The target is the HTH-type transcriptional repressor YtrA from Clostridium.

Target sequence: MFLRIDLESEEPIYLQIRNEVIKGIAKGEIVEGDELPSVRALAEEIGVNMHTVNKSYALLKEDGYVRMDRRKGAVISFSLDDSNRKFRRNMEKDMELMVAQCINRGISEEEAKKNIEELFKKFNS

Starting minibinder sequence: GEEEVLREIAEARRALLEVVDSVARRTGSRMIREWLEELERLGGGKFVVMEEYFAYMNREERRRLKALFSRLFDLYAELREVRREAERRRR

Predicted structure:
Amino acid sequence: MFLRIDLESEEPIYLQIRNEVIKGIAKGEIVEGDELPSVRALAEEIGVNMHTVNKSYALLKEDGYVRMDRRKGAVISFSLDDSNRKFRRNMEKDMELMVAQCINRGISEEEAKKNIEELFKKFNS
Amino acid sequence: GEEEVLREIAEARRALLEVVDSVARRTGSRMIREWLEELERLGGGKFVVMEEYFAYMNREERRRLKALFSRLFDLYAELREVRREAERRRR
Repeated sequence: MFLRIDLESEEPIYLQIRNEVIKGIAKGEIVEGDELPSVRALAEEIGVNMHTVNKSYALLKEDGYVRMDRRKGAVISFSLDDSNRKFRRNMEKDMELMVAQCINRGISEEEAKKNIEELFKKFNS
Repeated sequence: GEEEVLREIAEARRALLEVVDSVARRTGSRMIREWLEELERLGGGKFVVMEEYFAYMNREERRRLKALFSRLFDLYAELREVRREAERRRR
């Protein structure tokens, strides 16, 4: 698993780890059945405490991307049905605020749509 | 202040690169040499890691690397705090 971490970011490290896994799945770099490093191994490798990694993996499990296996640890396994309704509700709310920010900053609908299209292309390449 | 924290960050990052370089020299691994080059290219607070890199390291090297990453996390947290406080005083 290839992780890109930015210590200058205001985003907490546990969210960076979580988001890197989600992006890796979307890009096809991480696939169902893949084993994530153990909590201890990853914490040791990147110099974070185990609570940070545990929090990342717990969020991934809650989101339906990971299951815990007794022998293999955290395994990429999709269980998205329950989380999809919550995600869609939150997405609508987050998109509303994002659109408001765009309007206030003079970012046109066309530019915003183009940026979204480019992101989908980025993940499908 | 900020200048002192930035100096400590530079020192810790340099020490981290020295550990990776030492591993590359000891093992002769092209993979680790490429990792070193990528870390140098990225600079700042940006890092890339793969689990495979740590298979080349002995216990002492892993311990030193872990300590340096942990120190850099703490230093960047301190830098953000110092910068946030400075912004508040300017307002």

All structures and binding outcomes here are computed predictions, and none has been measured by experiment.

## Variant 1: G45I and F47Y

The G45I and F47Y variant is predicted to be a far weaker binder than the starting design. Before the change, binder Gly45, in a loop, forms a backbone hydrogen bond with target Leu7. Binder Phe47, in the strand that follows, pairs its backbone with target Ile5 and rests against Leu7. The variant cannot be placed reliably on the target, so there are no new contacts to read, and neither substitution can be blamed alone.

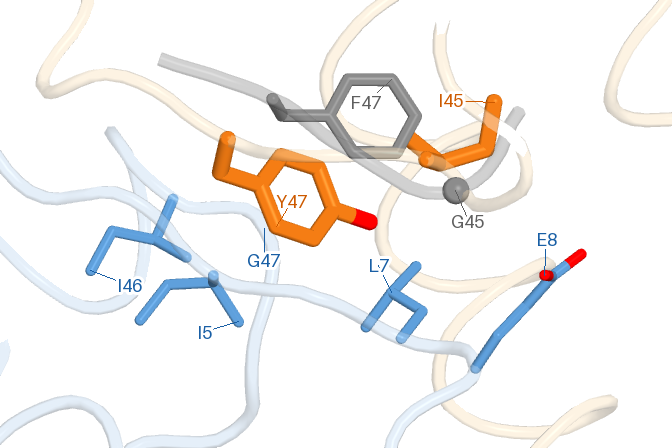
G45I and F47Y are shown near target Ile5, Leu7 and Ile46, with old side chains in gray, new ones in orange and target residues in blue. These views use one predicted model apiece and draw its polar contacts as dashes; a bond that most other predictions lack is treated as absent in the text.

## Variant 2: V49F

Looking at V49F, the predicted binding verdict is favorable against the starting design. Binder position 49 lies in the strand, where valine pairs its backbone with target Leu3 and packs against target Ile46. Phenylalanine keeps these contacts and also reaches target Ile5, which suggests that the larger ring fills this hydrophobic patch more completely.

Elsewhere, binder Phe69 gains contact with target Leu7, binder Lys46 loses its salt bridge to target Glu8, and binder Phe73 leaves target Gly47 and Val48. V49F is carried forward in the best design so far.

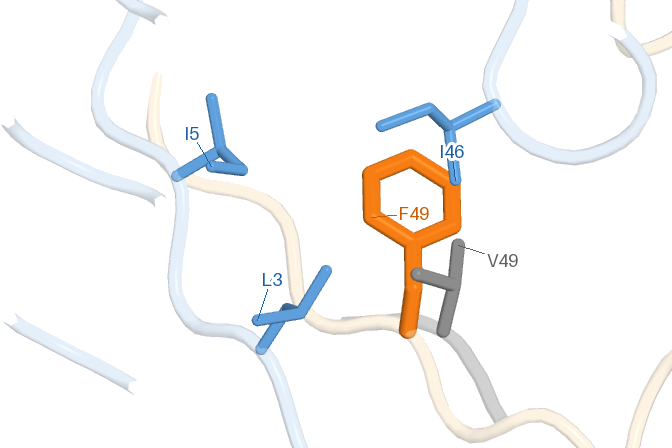
V49F is shown beside target Leu3, Ile5 and Ile46.

## Variant 3: F47V

Set against the best design so far, F47V is predicted to bind far worse. Binder Phe47 supplies a backbone hydrogen bond to target Ile5 and packing against target Leu7, and with valine no dependable complex emerges. Valine generally suits a strand and has the same backbone groups, so the likely problem is the loss of the large ring that covers Leu7.

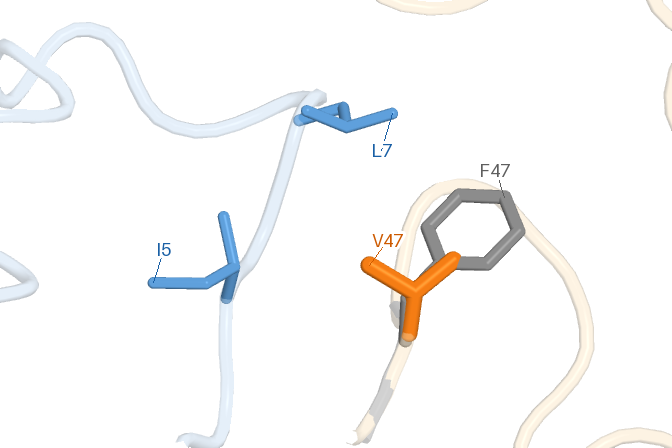
F47V is shown beside target Ile5 and Leu7.

## Variant 4: G45V

G45V in the binder is expected to lower affinity sharply relative to the best design so far. Gly45 hydrogen bonds to the backbone of target Leu7 just before the binder strand begins, whereas the valine variant has no trustworthy bound arrangement. Glycine fits tight spaces and adopts backbone angles that are costly for other residues. Either property could matter here, and either would also fit the result of the earlier pair containing Ile45.

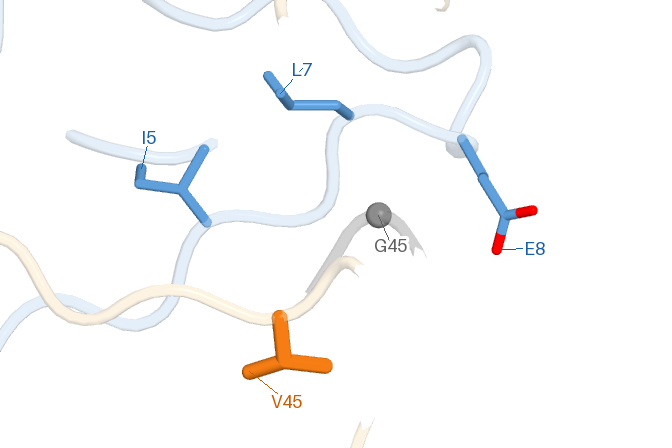
G45V is laid onto the earlier design's pose, near target Ile5, Leu7 and Glu8.

## Variant 5: S29G and F49V

With S29G and F49V, predicted binding weakens greatly compared with the best design so far. Binder Ser29 is a loop residue with no stable target contact, while F49V removes the ring that reaches target Ile5. The binder's position on the target becomes uncertain. Because the starting design forms a defined interface with Val49, the reversion is probably not the whole explanation. Gly29 may add to the cost by loosening the binder's fold.

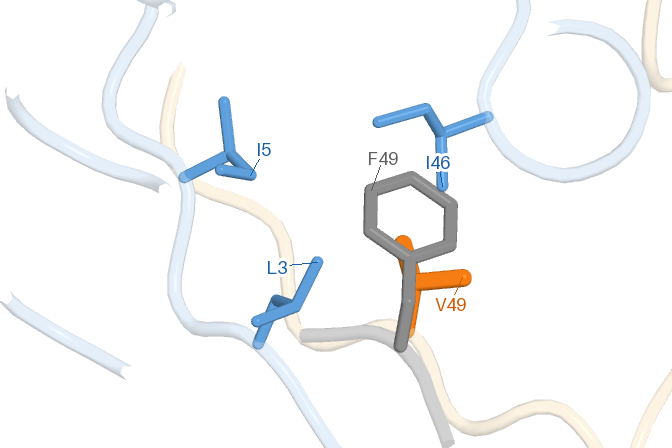
F49V is shown with target Leu3, Ile5 and Ile46.

## Variant 6: M50K and F73A

The M50K and F73A variant is modelled as a stronger binder than the best design so far. In the binder strand, Lys50 lies against target Phe2 as methionine does, plausibly using the hydrocarbon part of its side chain. In the binder's fourth helix, Phe73 contacts target Leu7 and Ile13, while Ala73 keeps only Leu7.

Along that helix, binder Phe69 gains packing with target Ile5, and binder Arg80 gains a hydrogen bond to the backbone of target Ser9. Removing a bulky ring may let the helix settle more favorably, although the effects of the two substitutions are not separated. Both are carried forward alongside Phe49.

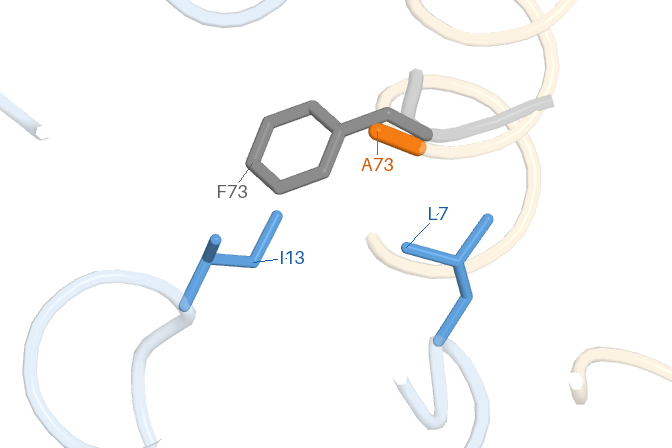
F73A is shown beside target Leu7 and Ile13.

## Variant 7: L65A and R80Y

Compared with the best design so far, L65A with R80Y comes out worse in predicted binding. Both positions lie in the binder's fourth helix. Leu65 only grazes target Glu45, and alanine makes no lasting contact. Arg80 hydrogen bonds to the backbone of target Leu7 and Ser9, whereas tyrosine merely brushes target Glu10. Losing those hydrogen bonds seems the likelier cause, though the smaller residue at position 65 may also contribute.

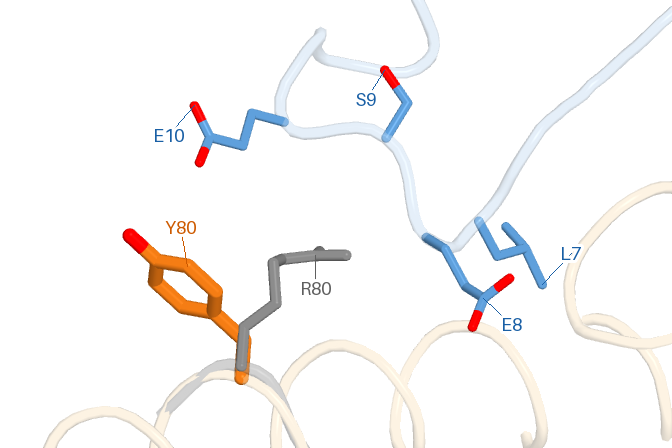
R80Y is shown along target Leu7, Glu8, Ser9 and Glu10.

## Variant 8: F47Y and F54Y

Together, F47Y and F54Y are expected to lower affinity relative to the best design so far. Binder Tyr47 retains the backbone bond to target Ile5 and the packing with target Leu7. Tyr54, in the binder's third helix, stays against target Glu45 and adds a hydrogen bond to target Glu44.

These contacts do not explain the decline. One possibility is that a new hydroxyl gives up contact with water without enough in return. Tyr47 does allow a defined complex here, unlike in its pairing with Ile45, although the rest of the design also differs.

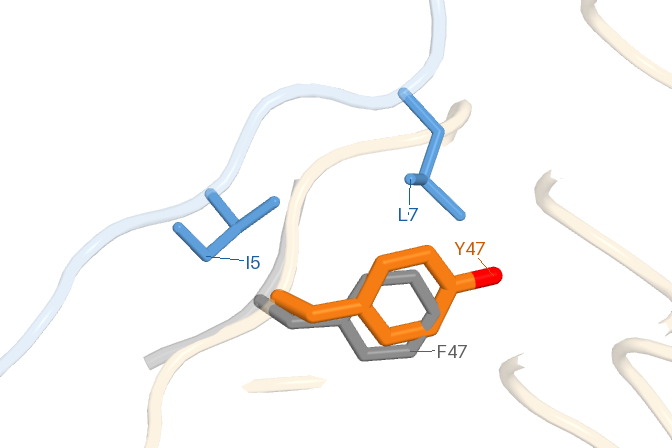
F47Y is shown with target Ile5 and Leu7.

## Variant 9: K66E and R84L

With K66E and R84L, computed binding weakens against the best design so far. In the binder's fourth helix, Lys66 lies against target Glu44 and Gly47, and glutamate keeps only Gly47. Farther along, Arg84 has a marginal contact with target Glu10 that leucine does not maintain. The pair makes the binder more negative near acidic target residues, so less favorable electrostatics is a reasonable inference.

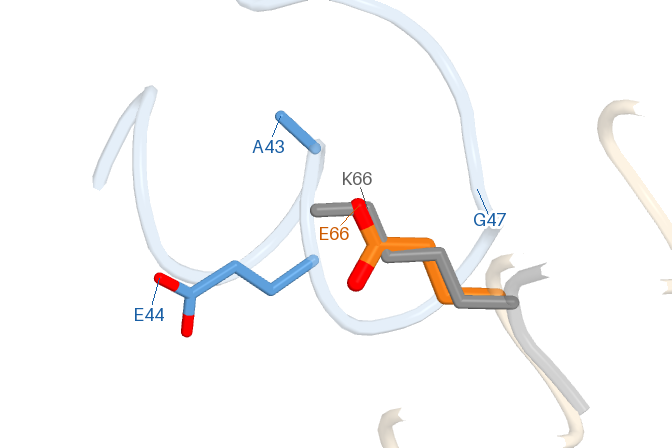
K66E is shown near target Ala43, Glu44 and Gly47.

## Variant 10: K50I

The K50I variant is predicted to be a weaker binder than the best design so far. Lysine and isoleucine both contact target Phe2 from the binder strand, so the contacts offer no clear reason. Isoleucine branches close to the backbone and may fit this spot less comfortably. Greater hydrophobicity alone does not appear to help beside Phe2.

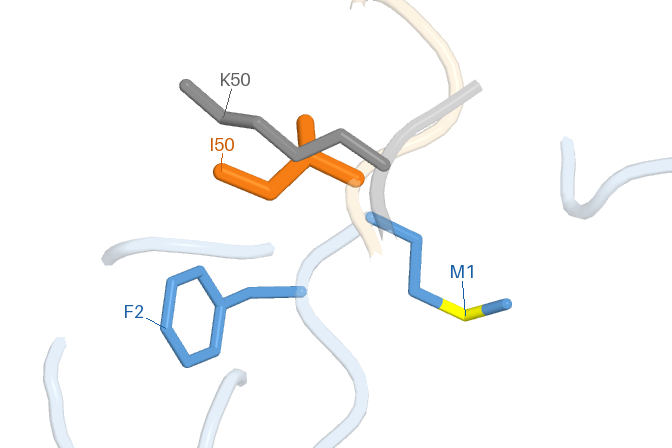
K50I is shown beside target Met1 and Phe2.

## Variant 11: F54E

Looking at F54E, the predicted verdict is unfavorable relative to the best design so far. Binder Phe54 rests against target Glu45. Glutamate keeps that contact but brings a negative charge close to the target's own. The similar pairing between binder Glu51 and target Glu45 disappears, apparently without making up the difference. A neutral ring probably suits this position because it can cover the carbon atoms of Glu45 without repelling its carboxylate.

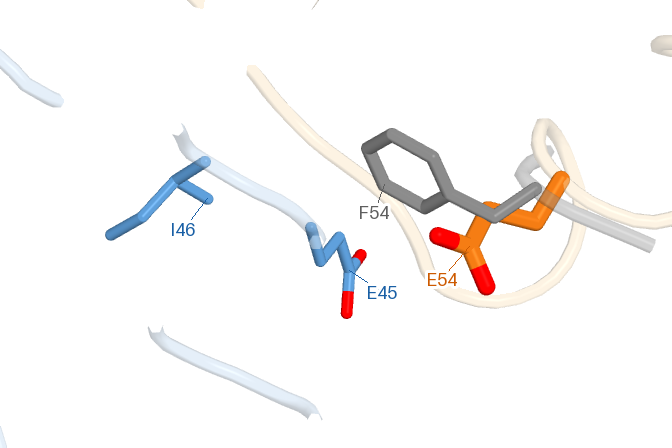
F54E is shown next to target Glu45 and Ile46.

## Variant 12: R84N

Set against the best design so far, R84N is about equivalent in predicted binding. Binder Arg84 only skims target Glu10, and asparagine has no persistent contact, so this position seems to contribute little. That makes K66E the more likely source of the decline in variant 9, although leucine at position 84 is not tested alone. R84N is not carried forward.

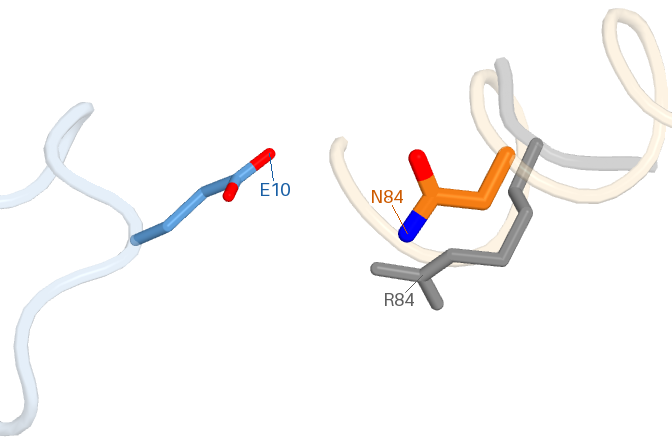
R84N is shown near target Glu10.

## Variant 13: Y76G

Y76G is expected to leave affinity far below that of the best design so far. Tyr76, in the binder's fourth helix, packs against target Leu7 and Glu8, and the glycine variant yields no reliable placement. Glycine removes the whole packing surface and also tends to destabilize helices, so both the interface and the fold may suffer.

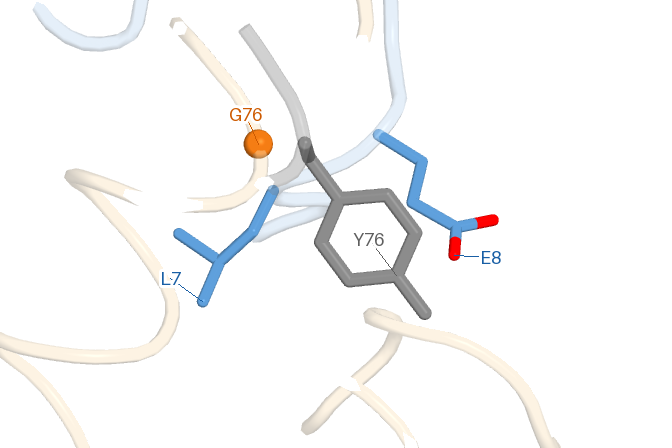
Y76G is shown beside target Leu7 and Glu8.

## Variant 14: E51Y and Y76K

With E51Y and Y76K, modelled binding weakens severely compared with the best design so far. E51Y, in the binder's third helix, removes a negative charge near target Glu45, while Y76K replaces the ring lying against target Leu7 and Glu8. The resulting complex is too uncertain for its contacts to be read. Losing the Tyr76 ring would explain both this result and that of Y76G, but a cost from the bulky Tyr51 cannot be excluded.

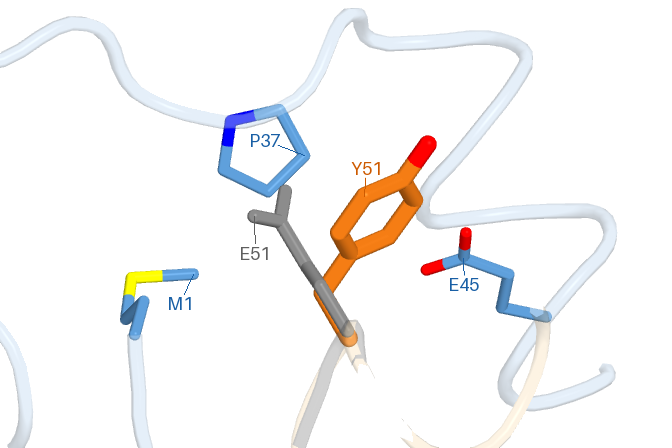
E51Y is laid onto the earlier design's pose, near target Met1, Pro37 and Glu45.

## Variant 15: F49L

The F49L variant is predicted to bind more weakly than the best design so far. Binder Leu49 preserves the backbone bond to target Leu3 and the packing with target Ile46, but no longer reaches target Ile5. Valine at this position lacks the same contact. Together they suggest that the side chain must be large enough to span Ile5 and Ile46, as well as being hydrophobic.

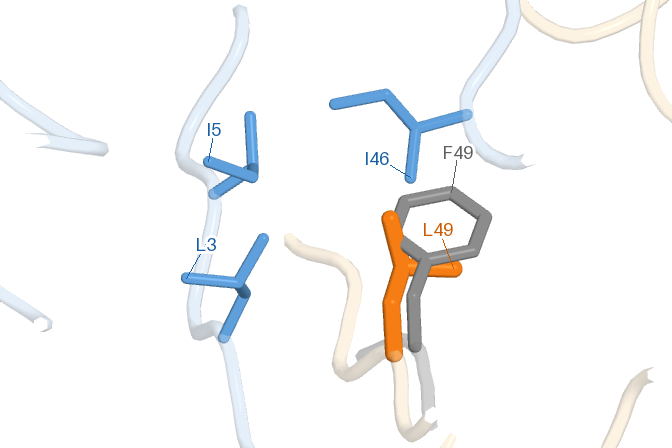
F49L is shown with target Leu3, Ile5 and Ile46.

## Variant 16: K50F

Looking at K50F, the computed verdict is neutral against the best design so far. Binder Phe50 keeps the contact with target Phe2 and adds target Met1, and binder Glu51 is no longer close to target Glu45. These apparent gains bring no clear benefit. Since an uncharged ring does about as well as lysine, the decline with isoleucine more likely reflects shape than lost charge. Lys50 stays.

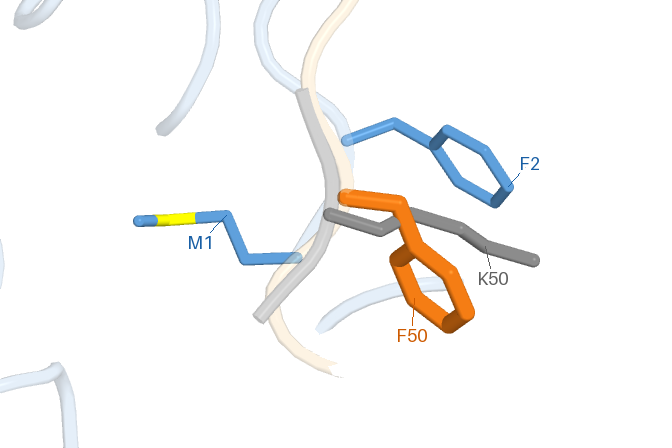
K50F is shown beside target Met1 and Phe2.

## Variant 17: F49L and R80Q

Compared with the best design so far, F49L with R80Q is predicted to bind far worse. Binder Leu49 again loses target Ile5. Binder Gln80 hydrogen bonds to the backbone of target Glu8 and Ser9 and contacts Glu10, giving up arginine's bond to Leu7.

The decline is larger than with F49L alone, which points to an added cost from R80Q. Arginine's reach and positive charge may suit this acidic target loop better than either glutamine or tyrosine does.

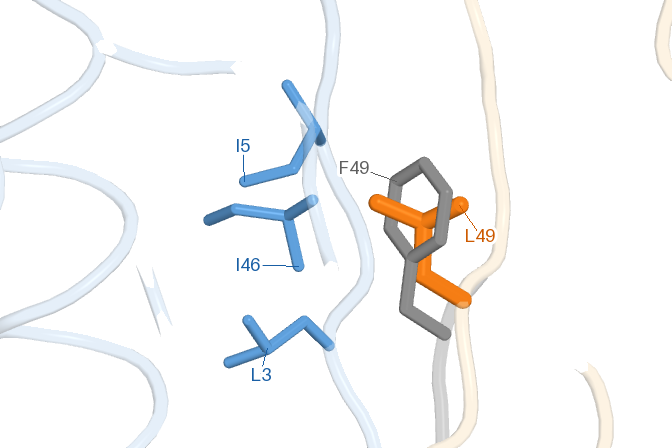
F49L is shown among target Leu3, Ile5 and Ile46.

## Variant 18: E51D and A73G

E51D and A73G together are expected to leave affinity about level with the best design so far. Binder Asp51 remains a negative charge close to target Glu45, so the chemistry there changes little. Binder Gly73 retains only a faint contact with target Leu7, where alanine packs against it. Unless the substitutions offset each other, position 73 seems to need very little side chain. Neither is carried forward.

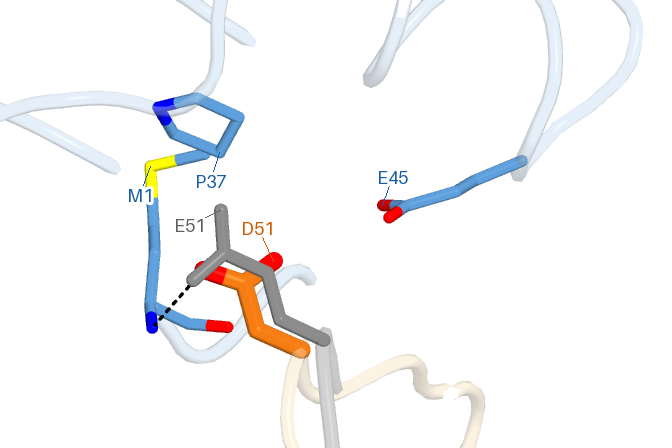
E51D is shown near target Met1, Pro37 and Glu45.

## Variant 19: K66A

With K66A, predicted binding improves over the best design so far. Binder Lys66 packs against target Glu44 and Gly47, though without a salt bridge to Glu44. Alanine instead lightly touches target Glu44, Glu45, Ile46 and Gly47.

Such light contacts do not explain the gain by themselves. A small residue that favors helices may sit more easily against this stretch, avoiding both the bulk of lysine and the repulsion expected of glutamate. K66A is kept.

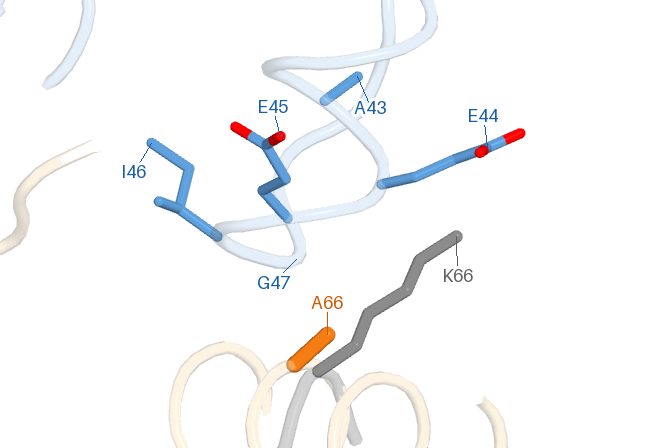
K66A is shown along target Ala43, Glu44, Glu45, Ile46 and Gly47.

## Final design

The best design overall carries V49F, M50K, K66A and F73A. It is predicted to bind far better than the starting design, and its interface is modelled with confidence.

Final sequence: GEEEVLREIAEARRALLEVVDSVARRTGSRMIREWLEELERLGGGKFVFKEEYFAYMNREERRRLAALFSRLADLYAELREVRREAERRRR

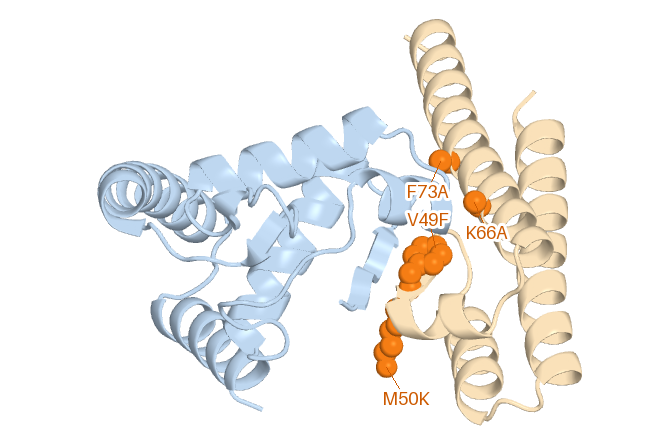
The whole final complex is shown with the target in pale blue, the binder in pale orange and the side chains that differ from the start as orange spheres.

## What this target wants from a binder

The predictions favor a binder that pairs its backbone with the target's N-terminal segment, joining binder Gly45, Phe47 and Phe49 to target Leu7, Ile5 and Leu3, respectively. Glycine is preferred at position 45, and phenylalanine at both 47, where it covers Leu7, and 49, where it spans target Ile5 and Ile46. Binder Lys46 forms a salt bridge with target Asp6, though its importance is untested. Beside target Phe2, binder position 50 accepts lysine or phenylalanine more readily than isoleucine.

On the binder's helices, the predictions favor Tyr76 against target Leu7 and Glu8, Arg80 bonding to the backbone of target Leu7 and Ser9, and Phe54 against target Glu45. Binder Phe69, never varied, adds packing with target Ile5 and Leu7. Small residues suit binder positions 66 and 73, although the evidence for 73 comes only from paired substitutions.

The changes to avoid, by these predictions, are branched side chains at binder position 45, loss of the rings at 47, 49 or 76, replacement of Arg80, and new negative charge facing target Glu44 and Glu45.